The surface covered by this antibody Fv lay on an ArnR1-like winged helix-turn-helix domain-containing protein. It included a loop bearing phenylalanine, threonine and tryptophan, together with neighboring stretches of helix, strand and loop that offered histidine, arginine and tyrosine side chains.

Target sequence: MVLLIHYYVMPGRVVRHLRETRFLKRRSRLDIYLDVLSSIHRLSGFTGWAKFTRVMYMANLNPATLKERLKELSYLDMIVWNEHGLRLTGKGYSFLKELSGLLEKYGISAVPR

Starting Fv: VH: QVQLQESGPGLVKPSETLSLTCTVSGFTDDYFISHWVRQAPGKGLEWLGVINHLLNTGYNTPFTSRLTISVDTSKNQFSLKLSSVTAADTAVYYCARRDLDDRLHWGQGTLVTVSS VL: EIVLTQSPDFQSVTPKEKVTITCRASQSVDSDLHWYQQKPDQSPKLLIKHTTELASGIPSRFSGSGSGTDFTLTINSLEAEDAATYYCQQINEDHSTFGQGTKLEIK

Computed backbone of the complex, before any changes:
């Protein structure tokens, strides 16, 4: 009880703690990869290319963090990143589909998007 | 490899519904951006509409009241229905599909004649 | 709706010459403008995607350029097999349009 009262009576800190509580387990690198790949997949629209800023918003990442994850994903040959924007490779799509399907099959939910 | 094949009746009576199916072979993934395009005899290409892997659609403005594009992922097919046809709808109908690698594949096209 | 106007409608060209075809959009288009080649009784064939990117298997004599409302397809050193009708296409969100076409013939 004391902890809960303390938590609610510091609004500036409470807002920060509520957000950190909603993310008590910070997204793992794998969770972030899924979020980024999923965002690219959903945001490719009708052109086949997703825009960086839209992926940033949907994946809930700041620009610097997103750039680092995109470099890693590009090195892994999971995405293409160029002047047109972002798209998945066949490998990136297969990874997204297989891992997401496995998590759903066994009832392991990531944070909803 | 990847092949698209249009199928459906070659002759449709005025006021009826034109129905075409595009069957995709050689694909194993669920990613697609699929288009219908037509070409009246001696005329240019006319974009009809699009459906993507999220089942979002877009239709060319003159066709919004008459055109439906749908997909059956279990059969690797996508379809076009155009209602209330007239002779002006006589054309070669093409399906086209953009894949994950940003490659575009076209069907051979099928002639549909609207005539009494 | 974005209207694409091509120029010229028709061109008769000597082999080995440079050919330029233009596509003008009624409003600004991002780099999502594409070029197609269509030979008689054949399906369209993608030549240039995203304004400048050569599609797979297309000879390097084809190139694309432009931005905003003005786009150009260039064929350096025309070959006999390039006799065809050429179309530009734009995609804007869930909507697309084609230009009216440019027919090339060999003299």
């Amino acid at each position: 009880m004391v902890l809960l009262i303390h938590y609610y009576v510091m609004p500036g800190r409470v807002v920060r703690h509520l957000r950190e509580t909603r993310f008590l387990k910070r997204r793992s690198r794998l969770d972030i990869y899924l979020d980024v790949l999923s965002s690219i997949h959903r945001l490719s629209g009708f052109t086949g290319w997703a825009k960086f800023t839209r992926v940033m918003y949907m994946a809930n990442l700041n620009p610097a963090t997103l750039k680092e994850r995109l470099k890693e994903l590009s090195y892994l040959d999971m995405i293409v990143w160029n002047e047109h924007g972002l798209r998945l490779t066949g490998k990136g799509y297969s990874f997204l589909k297989e891992l997401s399907g496995l998590l759903e099959k066994y009832g392991i939910s990531a944070v909803p998007r | 490899q990847v092949q698209l094949q249009e199928s459906g009746p070659g002759l449709v009576k005025p006021s009826e519904t034109l129905s075409l199916t595009c069957t995709v072979s050689g694909f194993t993934d669920d990613y697609f951006i699929s288009h219908w395009v037509r070409q009246a005899p001696g005329k240019g290409l006319e974009w009809l509409g699009v459906i993507n892997h999220l089942l979002n659609t877009g239709y060319n403005t003159p066709f919004t009241s008459r055109l439906t594009i749908s997909v059956d992922t279990s059969k690797n097919q996508f379809s076009l229905k155009l209602s209330s046809v007239t002779a002006a709808d006589t054309a070669v109908y093409y399906c086209a599909r953009r894949d994950l690698d940003d490659r575009l594949h076209w069907g051979q096209g099928t002639l549909v004649t609207v005539s009494s | 709706e974005i209207v694409l106007t091509q120029s010229p409608d028709f061109q008769s060209v000597t082999p080995k010459e440079k050919v330029t075809i233009t596509c003008r959009a009624s409003q600004s288009v991002d780099s999502d403008l594409h070029w197609y080649q269509q030979k008689p009784d054949q399906s369209p064939k993608l030549l240039i995607k995203h304004t400048t990117e050569l599609a797979s298997g297309i000879p390097s004599r084809f190139s694309g350029s432009g931005s905003g409302t003005d786009f150009t397809l260039t064929i350096n050193s025309l070959e006999a097999e390039d006799a065809a009708t050429y179309y530009c296409q734009q995609i804007n969100e869930d909507h697309s349009t084609f230009g009216q076409g440019t027919k090339l013939e060999i003299k």

Every statement about binding here rests on a computed assessment of predicted structures, with nothing measured. Residues are numbered sequentially along each chain, without an antibody numbering scheme. At each step, a script made one or more replacements in the parent, meaning the best design up to that point.

The first step, heavy-chain I33Q, replaced a CDR-H1 isoleucine that rested against target Phe46. The variant's predicted grip on the target loosened greatly, and the starting design remained the parent. No binding arrangement could be modelled with confidence, so the new contacts were unknown. A polar amide was probably a poor substitute for hydrocarbon beside the phenyl ring.

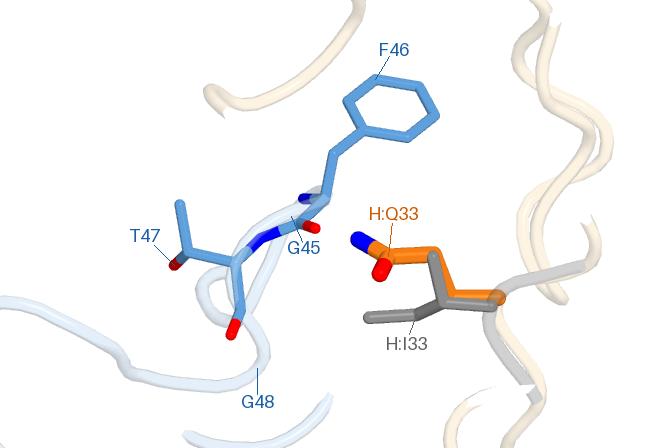
Heavy-chain I33Q is laid onto the parent's pose, with the old side chain gray, the new one orange, and target Gly45, Phe46, Thr47 and Gly48 blue. Only one of the repeated predictions is pictured each time, with dashes for its possible hydrogen bonds; a bond that most other predictions lack is treated as absent in the text.

Heavy-chain I33L/light-chain D30A changed the same isoleucine along with a CDR-L1 aspartate that grazed target Lys51. Given this pair, the variant was expected to fall far short of the parent in binding, and it was set aside. Again no reliable pose emerged. The fit against Phe46 may have depended on isoleucine's particular branching, although the loss of the aspartate could also have contributed.

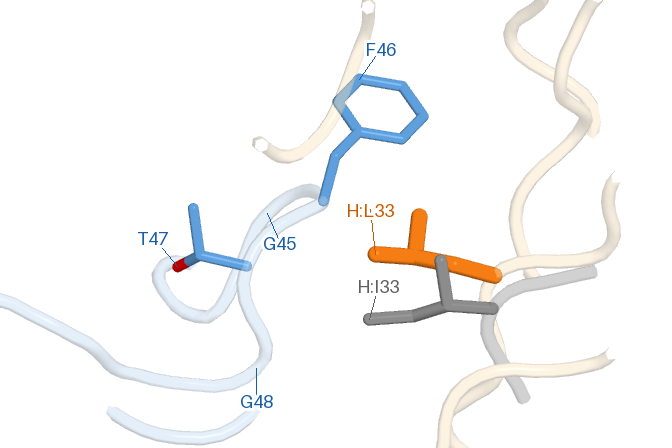
Heavy-chain I33L is laid onto the parent's pose beside target Gly45 through Gly48.

Heavy-chain T28Y put a large aromatic residue in place of a CDR-H1 threonine that only just reached target Lys97. The binder bearing it was predicted to engage the target about as tightly as the parent did, and it was not retained. The tyrosine found no lasting partner, suggesting a position too peripheral for added bulk to matter.

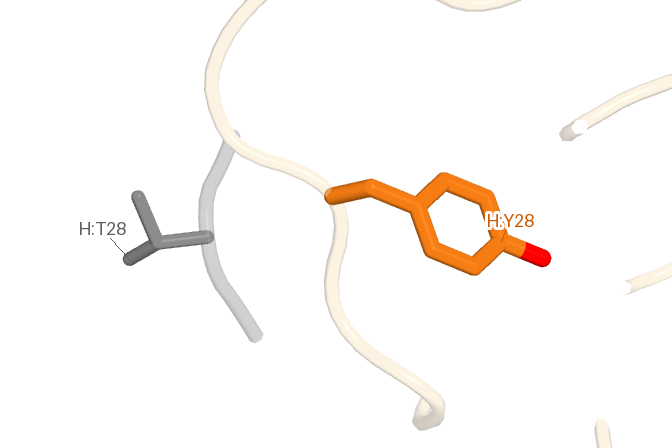
Heavy-chain T28Y is shown with no target residue near enough to draw.

In CDR-H3, heavy-chain R98K exchanged an arginine that lightly touched target Thr47. Incorporating it was predicted to boost affinity, and the variant became the parent. Lysine formed a hydrogen bond to the backbone of Thr47. Since the positive charge was preserved, the advantage probably came from geometry, with the compact amino group reaching the backbone more readily than the broad guanidinium group.

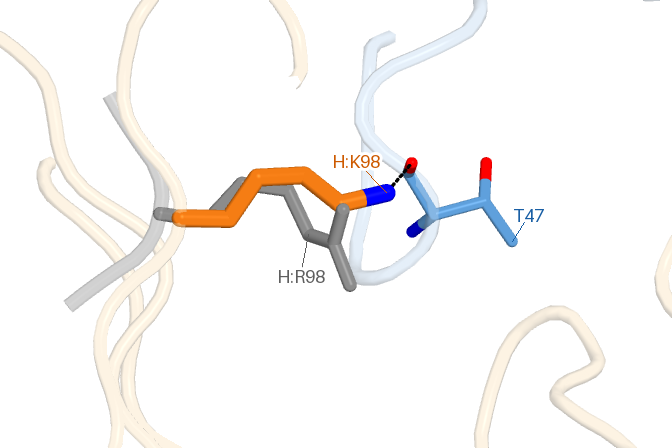
Heavy-chain R98K appears beside target Thr47.

Light-chain D32F replaced a CDR-L1 aspartate that, in this parent, made only marginal contact with target Thr47. The variant's modelled grip tightened, and the replacement was carried forward. Phenylalanine lay against target Thr47, Trp49 and His84. A patch built from a threonine and aromatic rings plausibly suited a nonpolar ring better than a carboxylate, which is costly to remove from water.

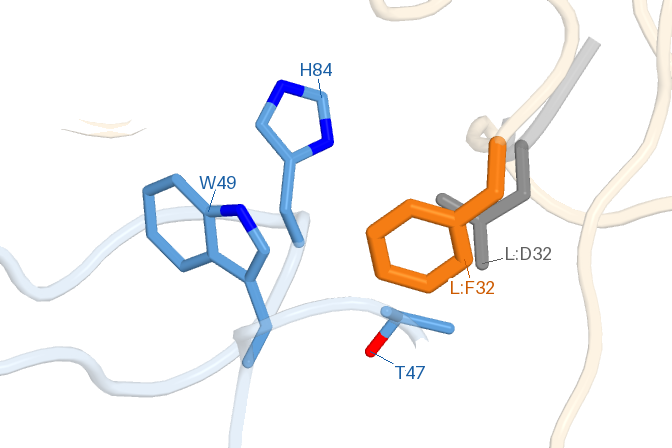
Light-chain D32F is shown with target Thr47, Trp49 and His84.

Heavy-chain L54E/light-chain E93D altered a CDR-H2 leucine lying against target Arg42 and a CDR-L3 glutamate that formed salt bridges with target Lys51 and Arg54. With both replacements, the variant was expected to surpass the parent in binding, and it took the parent's place. Heavy-chain Glu54 kept the packing against Arg42 and added a salt bridge, while the shorter light-chain Asp93 traded the former ion pairs for hydrogen bonds to the backbone of target Phe46 and Thr47. Elsewhere, heavy-chain Asp30 gained hydrogen bonds with target His41 and Tyr93 and packed against the latter. Better polar complementarity was a likely cause, but neither replacement could be credited alone.

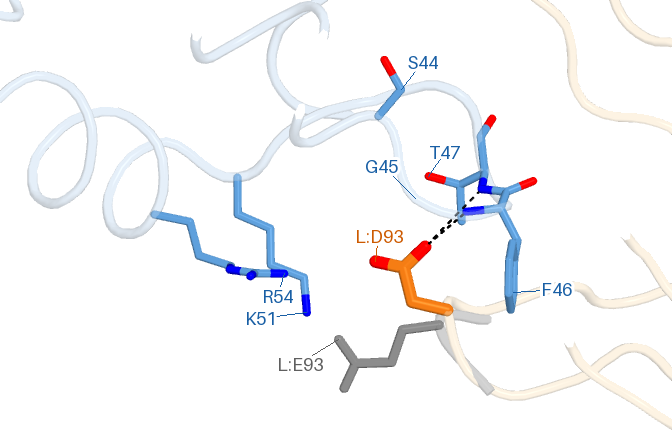
Light-chain E93D is shown near target Phe46, Thr47, Lys51 and Arg54.

Heavy-chain H53S/E54W removed a histidine that leaned on target His41 and hydrogen-bonded to its backbone, together with the glutamate paired with target Arg42. The resulting binder was predicted to engage less tightly than the parent did and was dropped. Serine made no steady contact. Tryptophan took over the backbone hydrogen bond and covered His41 and Arg42, and heavy-chain Tyr31 gained a hydrogen bond to target Ser44. These gains apparently failed to repay the loss of the histidine, the salt bridge and the contacts of heavy-chain Asp30 with target His41 and Tyr93.

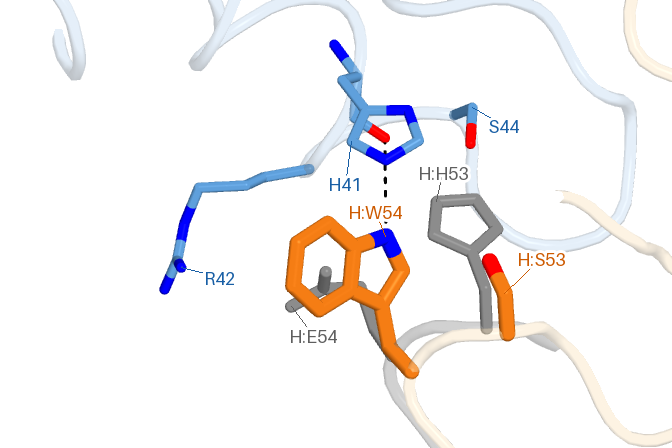
Heavy-chain H53S/E54W appears with target His41, Arg42 and Ser44.

Heavy-chain N56R lengthened a CDR-H2 side chain that bordered target Phe46. Its incorporation left computed affinity essentially unaltered, so the asparagine stayed. Arginine lay against the same ring, which suggested that either polar side chain could supply this contact and that the added charge brought little.

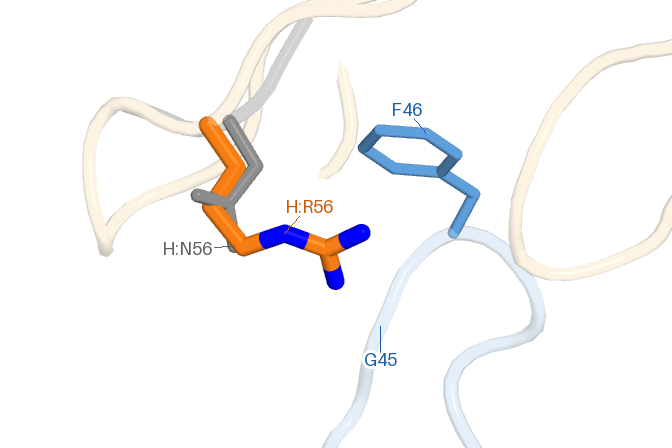
Heavy-chain N56R is drawn beside target Gly45 and Phe46.

Heavy-chain D101E/light-chain D94Y changed two lightly engaged aspartates, the first brushing target Arg87 and Gly90 from CDR-H3 and the second brushing target Phe46 from CDR-L3. The predicted grip loosened sharply, and neither replacement was kept. The Fv adopted a different pose, with the glutamate just reaching target Arg42 and the tyrosine against target Thr47. The pair seemed incompatible with the earlier arrangement, though this step alone could not assign the cause.

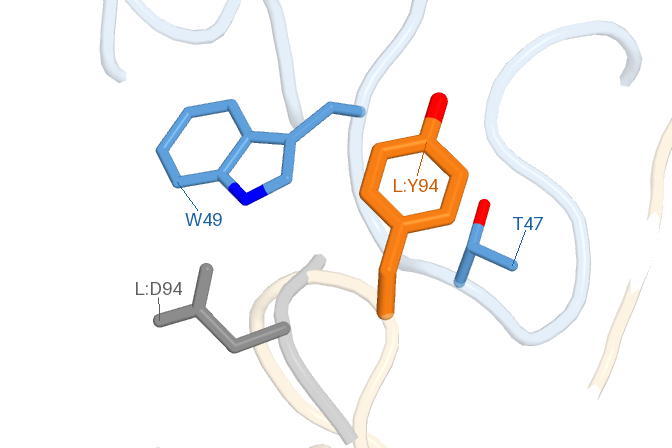
Light-chain D94Y is shown near target Thr47 and Trp49, with the parent laid onto the new pose.

Heavy-chain D101R reversed the charge of the aspartate that skirted target Arg87 and Gly90. Given this replacement, the variant was expected roughly to equal the parent in binding, and the parent stood. The new arginine made only glancing contact with Arg87. Such indifference to charge implied a side chain left largely in solvent.

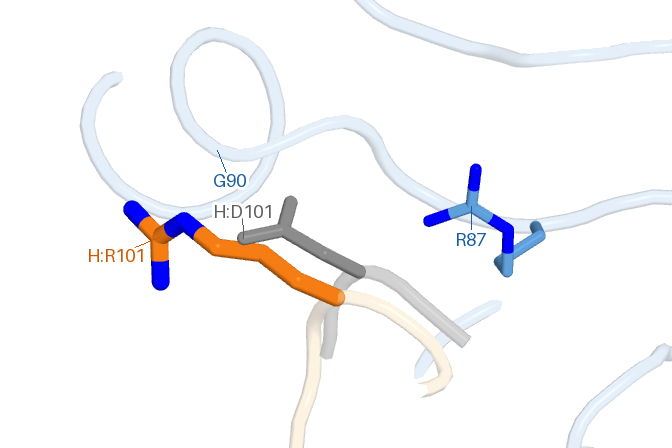
Heavy-chain D101R appears with target Arg87 and Gly90.

Light-chain F32Y added a hydroxyl to the ring seated against target Thr47, Trp49 and His84. The binder bearing it engaged the target less tightly in the prediction, so phenylalanine was retained. Tyrosine preserved the packing and hydrogen-bonded to the backbone of His84, while light-chain His50 gained a hydrogen bond to Trp49. The contacts therefore did not explain the decline, although stripping water from the hydroxyl may have cost more than the new bonds returned.

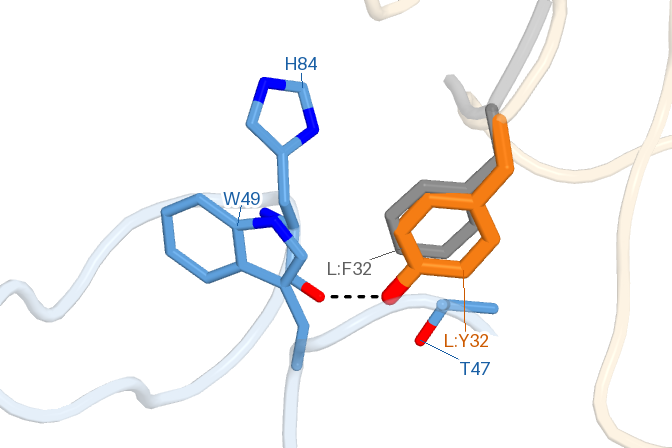
Light-chain F32Y is drawn with target Thr47, Trp49 and His84.

Light-chain F32D restored the starting aspartate in place of that same ring. Incorporating it was predicted to reduce affinity severely, and the parent was unchanged. Aspartate scarcely reached target Thr47, and heavy-chain Asp102 lost its hydrogen bond and packing with target Trp49, although light-chain His50 again bonded to that tryptophan. Lost ring packing and a charge beside a largely nonpolar patch probably acted together.

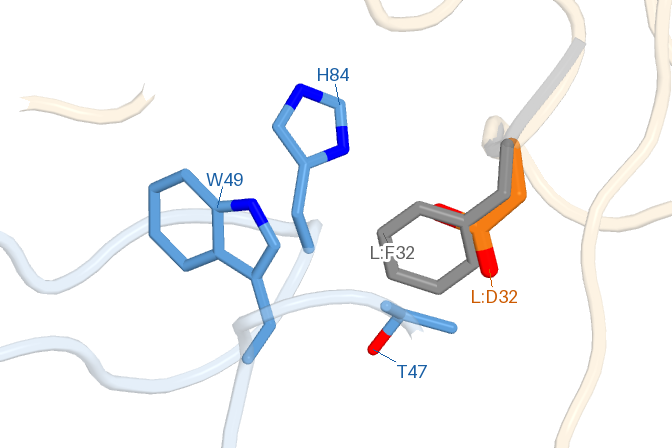
Light-chain F32D is shown beside target Thr47, Trp49 and His84.

Light-chain D94Y, now made alone, replaced the aspartate at the edge of target Phe46. The variant's computed grip loosened greatly, and it was discarded. No trustworthy pose was obtained. The tyrosine was thus sufficient for a large predicted loss and may have caused the earlier one with heavy-chain D101E. Although the aspartate made little contact, its position may have lacked room for a ring.

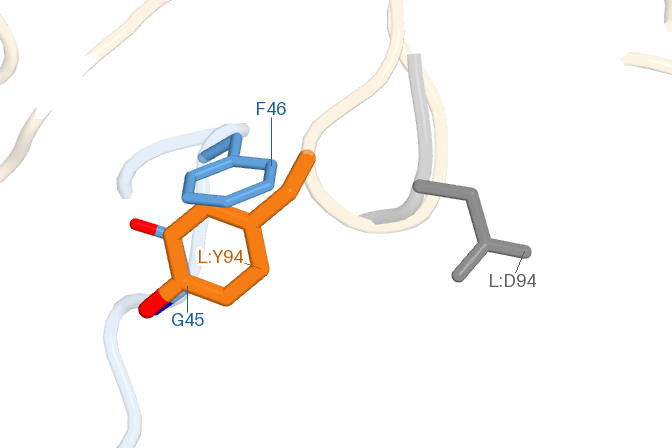
Light-chain D94Y is laid onto the parent's pose near target Gly45 and Phe46.

Light-chain F32N substituted a small neutral amide for the ring covering target Thr47, Trp49 and His84. With asparagine there, the variant was expected to fall short of the parent in binding and was not adopted. The new residue held no steady contact, and target Trp49 lost its hydrogen bond with heavy-chain Asp102 while gaining one with light-chain His50. The decline was milder than with aspartate, consistent with separate penalties for removing the ring and for introducing charge.

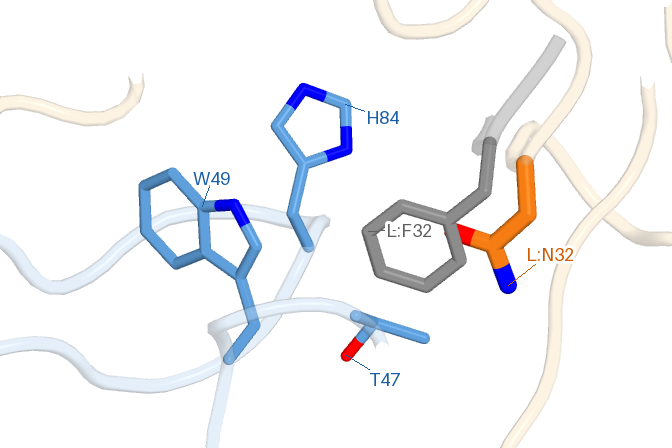
Light-chain F32N appears with target Thr47, Trp49 and His84.

Light-chain S31R replaced a CDR-L1 serine that touched and hydrogen-bonded to target His84. The binder bearing arginine was modelled as engaging about as tightly as the parent did, and serine stayed. Arginine lay along target Glu83 and His84 and bonded to the Glu83 backbone, apparently exchanging one polar contact for another of similar worth.

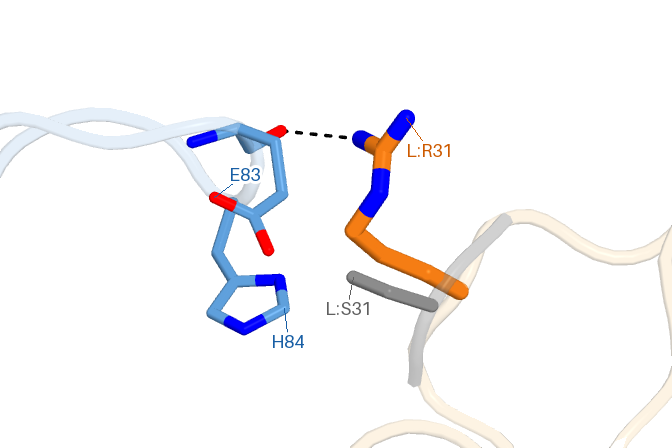
Light-chain S31R is drawn beside target Glu83 and His84.

Heavy-chain Y31R changed a CDR-H1 tyrosine that rested on target His41 and Ser44. Incorporating it cut predicted affinity steeply, so the tyrosine was kept. The pose shifted, leaving arginine against target His41 and Tyr93. Heavy-chain Asp29 lost its packing against Tyr93, and heavy-chain Asp30 lost hydrogen bonds with His41 and Tyr93. The rigid ring had probably helped to position this whole stretch of the binder loop.

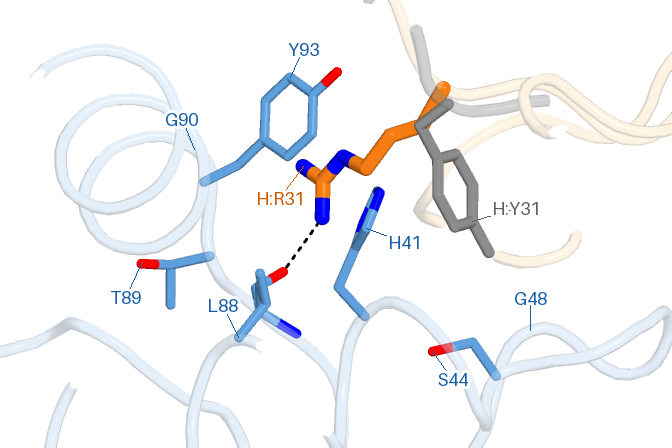
Heavy-chain Y31R is shown among target residues including His41, Ser44 and Tyr93.

Heavy-chain E54M/light-chain D94S removed the glutamate bridged to target Arg42 and the aspartate that grazed target Phe46. The predicted grip neither tightened nor loosened appreciably, and the pair was not carried forward. Methionine packed against Arg42 without a salt bridge, while serine remained at the fringe of Phe46. Unless opposing effects cancelled, neither charge was essential, which cautioned against crediting the earlier gain to that salt bridge.

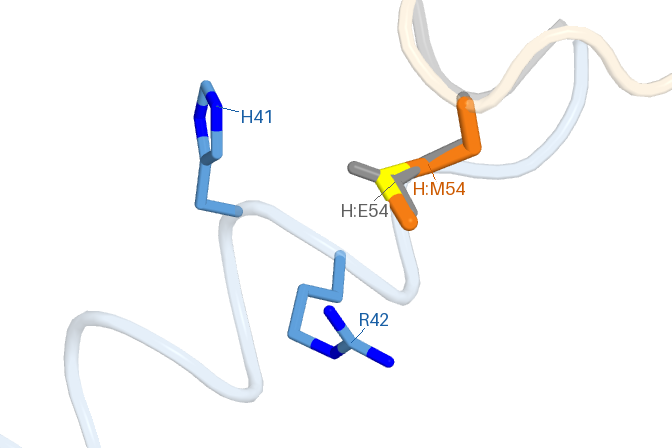
Heavy-chain E54M appears beside target His41 and Arg42.

Heavy-chain L100K/light-chain I91S replaced a CDR-H3 leucine, which lay on target Tyr93 and bonded through its own backbone to target Arg87, and a CDR-L3 isoleucine that pressed against target Phe46. Given both replacements, the variant was expected to bind far more weakly than the parent and was set aside. Lysine preserved the leucine's contacts, but serine left Phe46 and merely brushed target Thr47. Heavy-chain Asp29 and Asp102 lost their hold on target Tyr93 and Trp49, respectively, while light-chain Asp93 gained a salt bridge with target Lys51. Poorer enclosure of Phe46 was a plausible cause, but the two replacements were not tested separately.

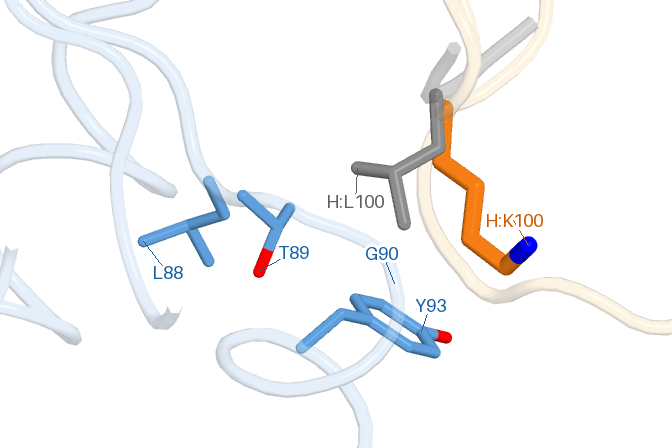
Heavy-chain L100K is drawn with target Leu88, Thr89, Gly90 and Tyr93.

The best design of the series carried heavy-chain L54E/R98K and light-chain D32F/E93D. It was predicted to bind far better than the starting Fv, and its interface was modelled with confidence.

Final Fv: VH: QVQLQESGPGLVKPSETLSLTCTVSGFTDDYFISHWVRQAPGKGLEWLGVINHELNTGYNTPFTSRLTISVDTSKNQFSLKLSSVTAADTAVYYCARKDLDDRLHWGQGTLVTVSS VL: EIVLTQSPDFQSVTPKEKVTITCRASQSVDSFLHWYQQKPDQSPKLLIKHTTELASGIPSRFSGSGSGTDFTLTINSLEAEDAATYYCQQINDDHSTFGQGTKLEIK

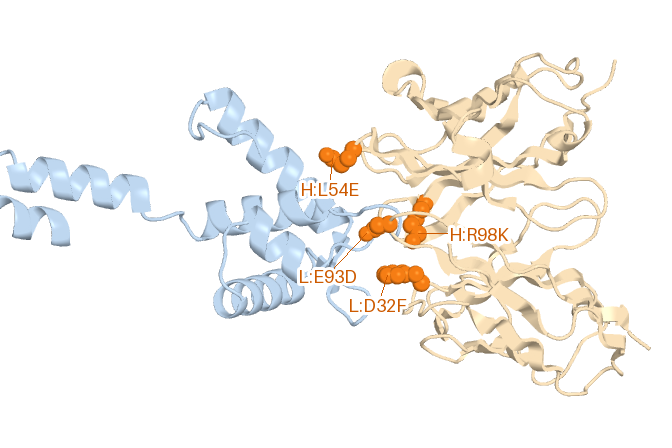
The whole final complex is shown with the target pale blue, the binder pale orange and the side chains that differ from the start as orange spheres.

Taken together, the predictions favored a binder that surrounded target Phe46 with branched nonpolar side chains, supplied here by heavy-chain Ile33 and Val50 and light-chain Ile91. Against target Thr47, Trp49 and His84, they preferred phenylalanine at light-chain position 32 to tyrosine, asparagine and especially aspartate. The backbone of target Gly45 through Thr47 took polar partners: heavy-chain Asn52, heavy-chain Lys98 in preference to arginine, and light-chain Asp93, which was tested only as part of a pair. Along the target helices, the favored design set heavy-chain Tyr31 and His53 against His41, and heavy-chain Asp29, Asp30 and Leu100 against Tyr93. Either glutamate or methionine at heavy-chain position 54 appeared able to serve beside target Arg42.

Heavy-chain positions 28, 56 and 101 and light-chain position 31 tolerated the single replacements tried, without predicted gain. The predictions disfavored variants that disturbed the isoleucines around target Phe46, exchanged the ring of heavy-chain Tyr31 for arginine, or put a bulky tyrosine at light-chain position 94, where small side chains were accommodated. On this surface, an added hydrogen bond or salt bridge did not by itself ensure tighter predicted binding, and the favored designs kept their close packing as they gained polar contacts.